Client: A loop tyrosine stands out at this site on the target, a TonB C-terminal domain-containing protein from Hymenobacter.

The target reads: MTFFRSSRRLALAGCVFLAATGAAAAQTMSNAVRAAPTPDSAKVYTYVEQMPQLPGKASIVASIQQGVAPGSGCSGKVFVYFVVGPSGTVKDAKVIKGPDGGCNAAVLAAVRKLPRFRSGRQNGKPVAVSYTVPLTF

The starting nanobody reads: QVQLQESGGGLVQAGGSLRLSCAASGYTDSIYLMGWYRQAPGKEREFVAAIDLIDRTNYADSVKGRFTISRDNAKNTVYLQMNSLKPEDTAVYYCAAFELTPSGENNYWGQGTQVTVSS

Backbone model:
Amino acid sequence: MTFFRSSRRLALAGCVFLAATGAAAAQTMSNAVRAAPTPDSAKVYTYVEQMPQLPGKASIVASIQQGVAPGSGCSGKVFVYFVVGPSGTVKDAKVIKGPDGGCNAAVLAAVRKLPRFRSGRQNGKPVAVSYTVPLTF
Amino acid sequence: QVQLQESGGGLVQAGGSLRLSCAASGYTDSIYLMGWYRQAPGKEREFVAAIDLIDRTNYADSVKGRFTISRDNAKNTVYLQMNSLKPEDTAVYYCAAFELTPSGENNYWGQGTQVTVSS
């Protein structure tokens, strides 16, 4: 797209190379950016053919509850969100609803101490899977 | 035991709308996710939409902007509003509920409701 010529033929086009874009057409530098999944927006599944699994098929709820230190102030229902990544590691942990008073931090610490999961799989490929886990204390 | 019953399927012309309902009986506080899945003939069951305990929603890219999942907590019912329907949306739609307890995980599925979109 562009372009202009200098009467001093110094060869330039220099800055125009950014236009790399080019000299024509309905929209492009050189083309509209397509909306495709990016690594940061990679699909996070809520259910897959093979769900994530803790070693020994341990219960996710029991494992989190056992990891919460006594006296952390947890009572009632606590909802914690986290993602099991394609490698089986837990990430993006967040308490969605809880009593606070130290409980929320203790639940997050318990979630972050979970051992690596066997990752979830869809069409034979490991994928990220999210959980929103209801805990009752 | 949780039981799920879908309704609202049928035949509709392309560009039309349908609303699916999923009534849950035996619902428990350990259900952490409810959602809709679909399976076209000869294809694998695929995710459509899900809603969690605090009404956070997720959608498949193929339906985002056209489908809306919602919940009526008083009736233990989840809905899927399907707008701008395309022939590619033709499938059996299944309601699902997912439960986490200290003793393990349970998954519940309805029997499905047929949606057919004609051109």

Consultant: That is target Y47, numbering each chain sequentially, without an antibody scheme. Every structure here is computed, and every verdict on binding comes from prediction, not measurement.

Client: The first mutant has L53→F in CDR2 and P102→W in CDR3. L53 rests on target P134; P102 meets target V61 and has a backbone hydrogen bond to target S59.

Consultant: It is expected to hurt, so the start remains the current lead. F53 adds target F79 and T132, and W102 reaches target A62, Q65 and Q66. However, binder D29 loses its salt bridge to target K77, perhaps because the extra bulk shifts the nanobody.

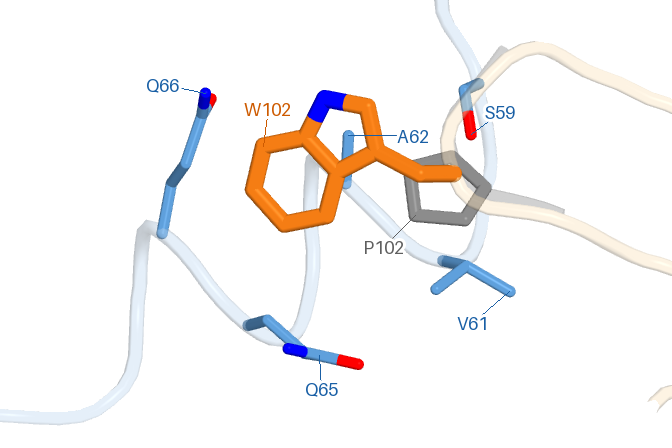
P102→W beside target S59, V61, A62, Q65 and Q66, with the old side chain gray, the new orange and the target blue. Each close-up shows one of several predicted models, with close polar atoms joined by dashes; the text counts only contacts that most of the models share.

Client: What about N58→Q, T101→G and P102→V? N58 in CDR2 lies against target T46; the other two bond to target S59 through their backbones.

Consultant: This is predicted to be very helpful and becomes the current lead. Q58 hydrogen-bonds to the backbone of target T46 and Y47 and leans on that tyrosine, while the S59 bonds persist. Glutamine's extra methylene plausibly supplies the reach, though the three edits share the credit.

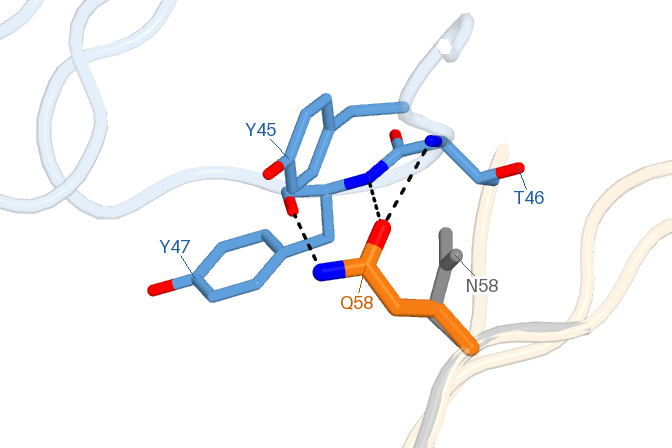
N58→Q beside target Y45, T46 and Y47.

Client: And S30→N, T57→A and L100→A? S30 grazes target P134, T57 grazes target T46, and L100 in CDR3 sits against target Y131 and V133.

Consultant: The trio is predicted to be harmful. Positions 30 and 57 lose contact, and A100 keeps target V133 but not Y131. Reduced hydrophobic packing may contribute.

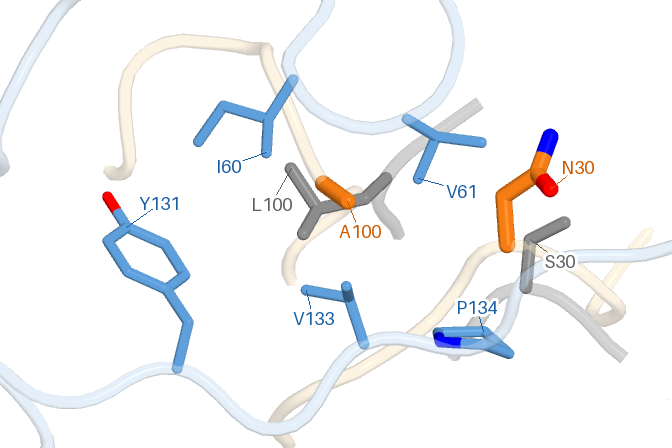
L100→A and S30→N with target Y131, V133 and P134.

Client: Take D29→F, Q58→N and V102→P. D29 in CDR1 pairs with target K77, Q58 holds the target's tyrosine loop, and V102 bonds to target S59.

Consultant: That is expected to hurt badly. F29 finds no stable partner, and N58 only skims the loop. Losing both the salt bridge and the glutamine's bonds is the likely cost.

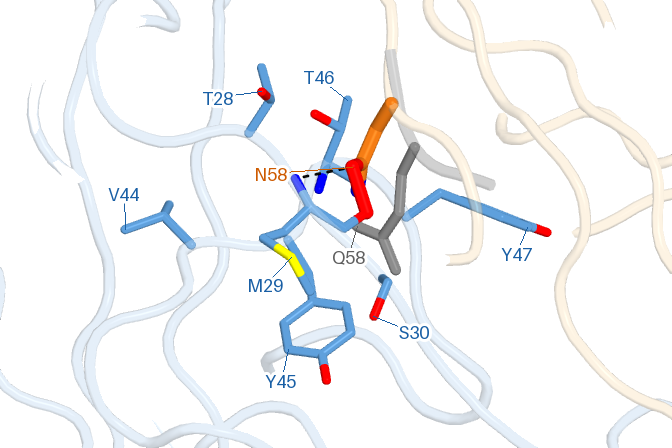
Q58→N near target V44, Y45, T46 and Y47.

Client: How do D52→S, I54→T and G104→L fare? D52 contacts target T46, I54 covers target Y81 and I96, and G104 brushes target S59.

Consultant: They are expected to hurt. T54 gains a hydrogen bond to target T132 but leaves Y81, S52 hardly touches, and L104 is unengaged. Binder Q58 also slips off target Y47. One new bond apparently cannot replace the lost packing.

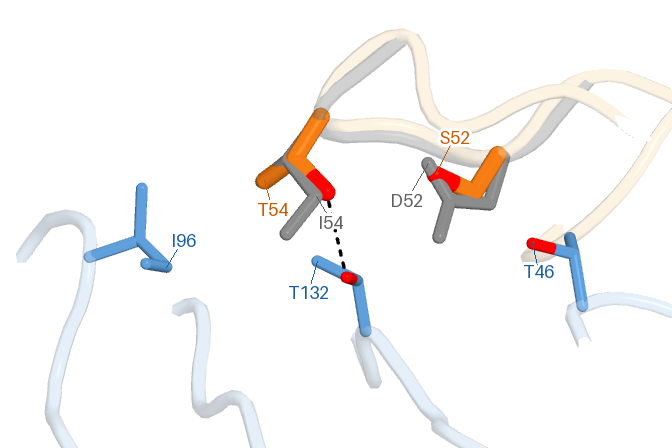
I54→T and D52→S with target T46, I96 and T132.

Client: Consider A50→T, D52→E and Q58→H. All three old residues face the target's tyrosine loop, A50 only just reaching Y47.

Consultant: This mutant is predicted to be very harmful. T50 and E52 hydrogen-bond to target T46 and T132 respectively, but H58 lacks the backbone bonds, and binder L33, Y37 and F47 lose interactions with target Y47. Disturbing that cradle probably outweighs the gains.

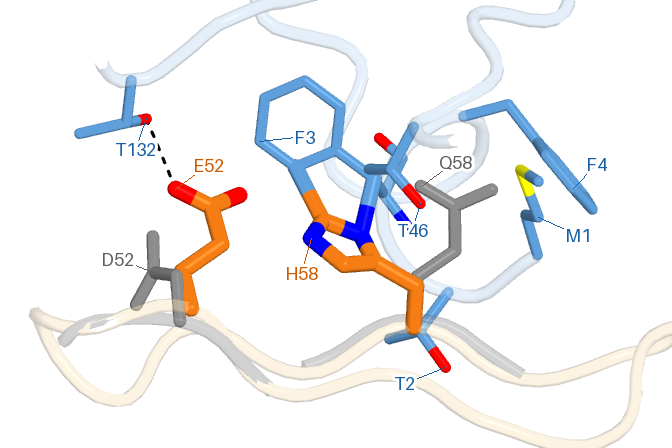
Q58→H and D52→E with target T46 and T132.

Client: What of S30→N, L53→W and T57→L? L53 nestles against target F79, T132 and P134; the others make glancing contacts.

Consultant: They are expected to hurt considerably. W53 trades target P134 for K97, L57 has no lasting contact, and binder D29's salt bridge breaks. The indole may be too large here.

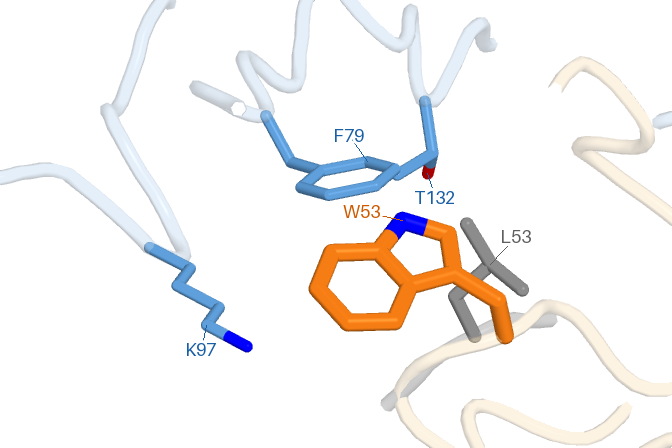
L53→W beside target F79, K97 and T132.

Client: And just T57→A with L100→A, where T57 skims target T46 and L100 meets target Y131 and V133?

Consultant: The pair is predicted to be very harmful. A57 makes no stable contact, and A100 merely brushes target V61 and V133. Either truncation could be responsible; the contacts don't explain why the version with S30→N suffers less.

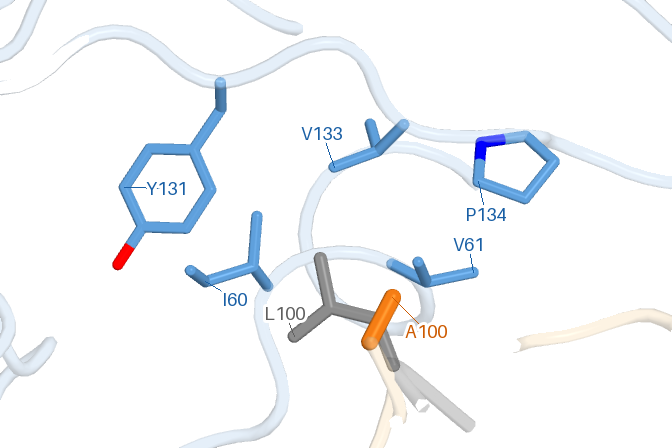
L100→A near target V61, Y131 and V133.

Client: Suppose L100→A comes with N106→P instead. L100 has those same partners, and N106 in CDR3 has no steady one.

Consultant: That is expected to help, and it becomes the current lead. A100 touches target V133, and binder A100 and G101 form backbone-to-backbone hydrogen bonds with target V61 and I60 respectively. P106 stays off the target, but proline restricts the backbone and may shape CDR3 so that alanine fits.

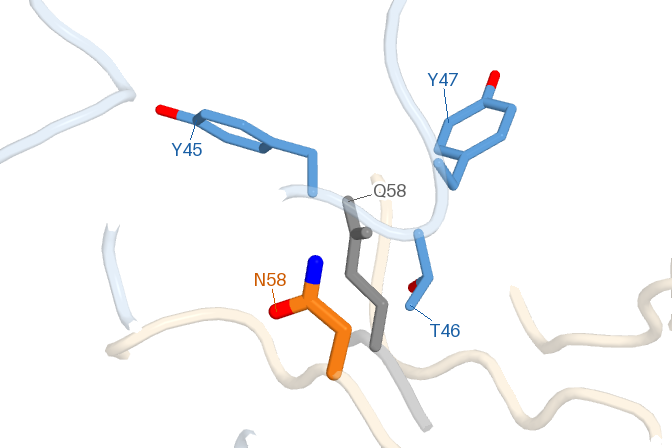
Q58→N beside target Y45, T46 and Y47.

Client: Before building on that, return to the preceding lead, without A100 and P106, for two mutants that come before this one in sequence. One has Q58→N, V102→P and E105→D. Q58 grips target T46 and Y47, V102 bonds to target S59, and E105 grazes target M1 and I60.

Consultant: Against that lead, it is expected to hurt greatly. N58 and P102 retain only faint contacts, and D105 has no steady one. Asparagine seems too short to bond with the loop.

Client: The other has L53→F, Q58→D and V102→S, with L53 starting against target F79, T132 and P134.

Consultant: It is predicted to be very harmful too. F53 keeps those partners, but D58 and S102 lose their hydrogen bonds. Aspartate is short and lacks an amide donor, so it probably cannot replace glutamine.

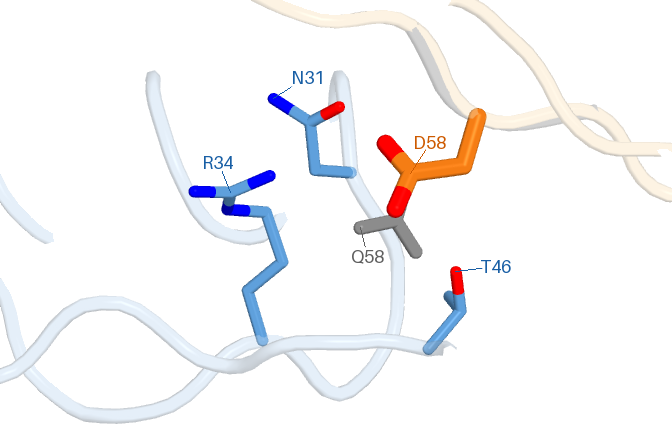
Q58→D near target N31, R34 and T46.

Client: So which design is carried forward?

Consultant: The current lead keeps Q58, G101 and V102 and adds A100 and P106.

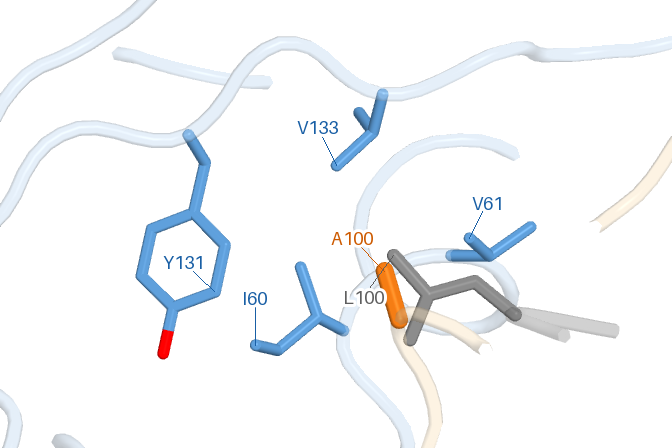
L100→A with target I60, V61, Y131 and V133.

Client: From there, what about R56→W, F98→N and G101→N? R56 hydrogen-bonds to target V44, Y81 and S130, F98 rests on target Y47, and G101 pairs with target I60.

Consultant: They are expected to hurt severely. W56 makes only marginal contacts, N98 leaves the tyrosine, and N101 bonds to target S59 instead. Any of these losses could matter.

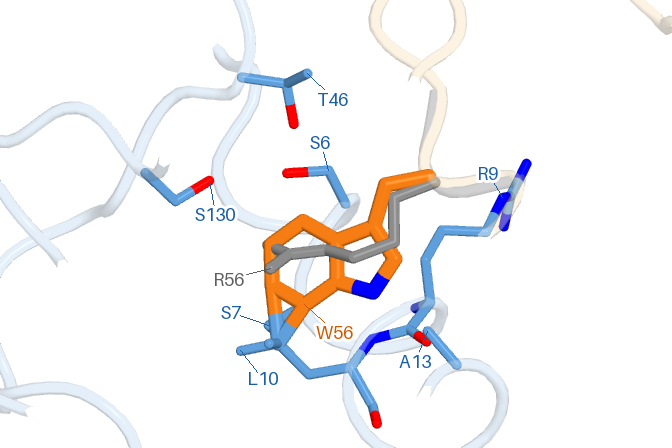
R56→W near target T46 and S130.

Client: And D55→G with Q58→N? D55 has no stable partner; Q58 bonds to target T46 and lies against target Y47.

Consultant: This is predicted to be very harmful. No reliable binding arrangement emerges, so new contacts cannot be read, though the result fits a need for glutamine's reach.

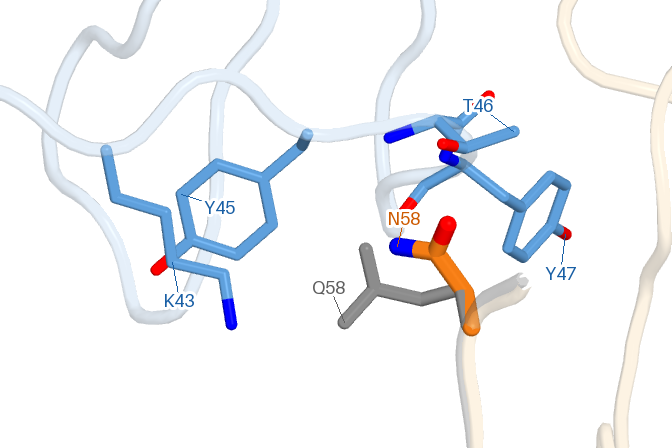
Q58→N overlaid on the lead's pose, near target K43, Y45, T46 and Y47.

Client: What about A100→L with E105→D? A100 bonds to target V61 and touches target V133; E105 is now unengaged.

Consultant: The pair is expected to hurt substantially. L100 contacts target V61, V133 and P134 but loses the backbone bond, while D105 forms a salt bridge with target R5. Leucine may hold the two backbones apart in this version of CDR3.

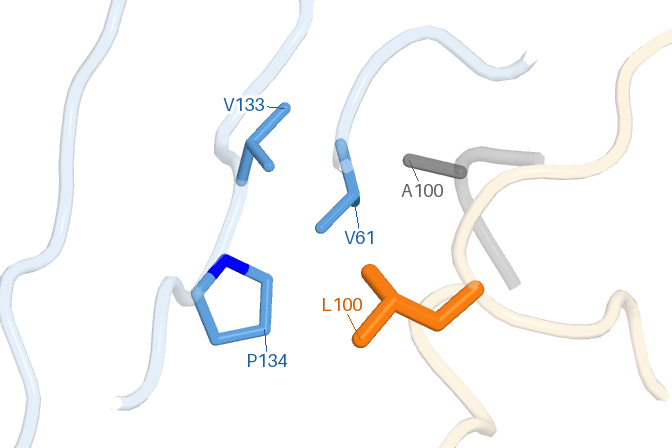
A100→L beside target V61, V133 and P134.

Client: And Q58→N with A100→L, changing the residues on target T46 and Y47 and on target V61 and V133?

Consultant: That combination is predicted to be very harmful. The nanobody cannot be placed with confidence, so contacts offer no explanation.

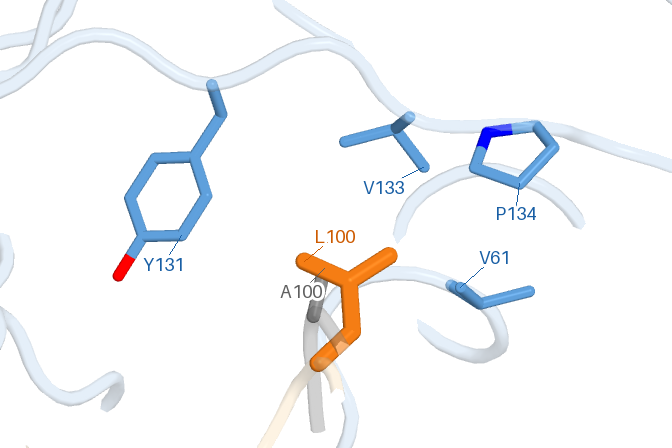
A100→L with target V61, Y131, V133 and P134.

Client: How about F98→W with N107→M? F98 meets target Y47, and N107 has no steady contact.

Consultant: They are expected to hurt a great deal. W98 still meets the tyrosine and M107 stays free, but CDR3 loses its backbone bonds to target I60 and V61. The larger ring may displace the loop.

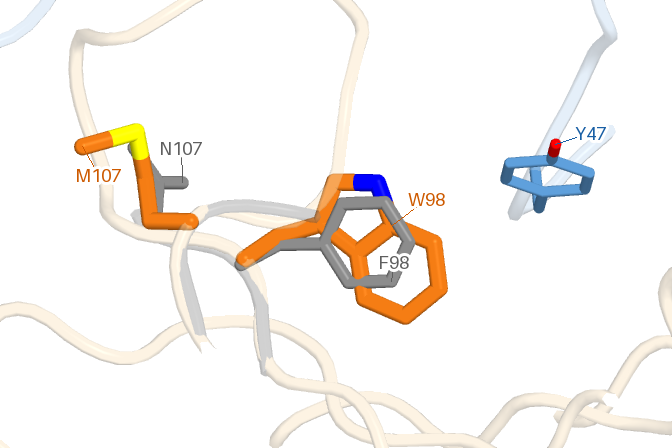
F98→W and N107→M with target Y47.

Client: Which design is best overall?

Consultant: The one carrying N58→Q, L100→A, T101→G, P102→V and N106→P. Its interface is confidently modelled, and together the edits are expected to help greatly.

Its sequence is: QVQLQESGGGLVQAGGSLRLSCAASGYTDSIYLMGWYRQAPGKEREFVAAIDLIDRTQYADSVKGRFTISRDNAKNTVYLQMNSLKPEDTAVYYCAAFEAGVSGEPNYWGQGTQVTVSS

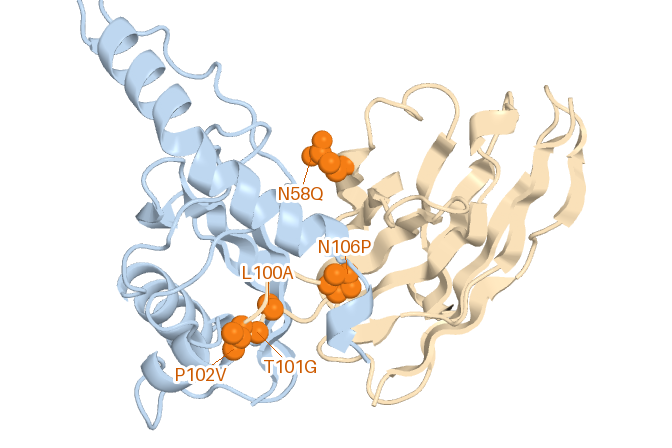
The final complex, target pale blue and binder pale orange, with changed side chains as orange spheres.

Client: What does this target want from a binder?

Consultant: The predictions favor surrounding target Y47 with hydrophobic and aromatic side chains at binder L33, Y37, F47 and F98, with glutamine at 58 reaching the loop's backbone. They favor small residues at 100 and 101 against target V61 and I60, although alanine is expected to help only alongside P106. The best design also keeps acidic D29 on target K77, aliphatic L53 and I54 on the target's strands, and hydrogen-bonding R56.

They disfavor asparagine, aspartate or histidine at 58, larger aromatics at 53, 56 or 98, and replacing T57. Each warning comes from combined edits, so individual blame remains an inference.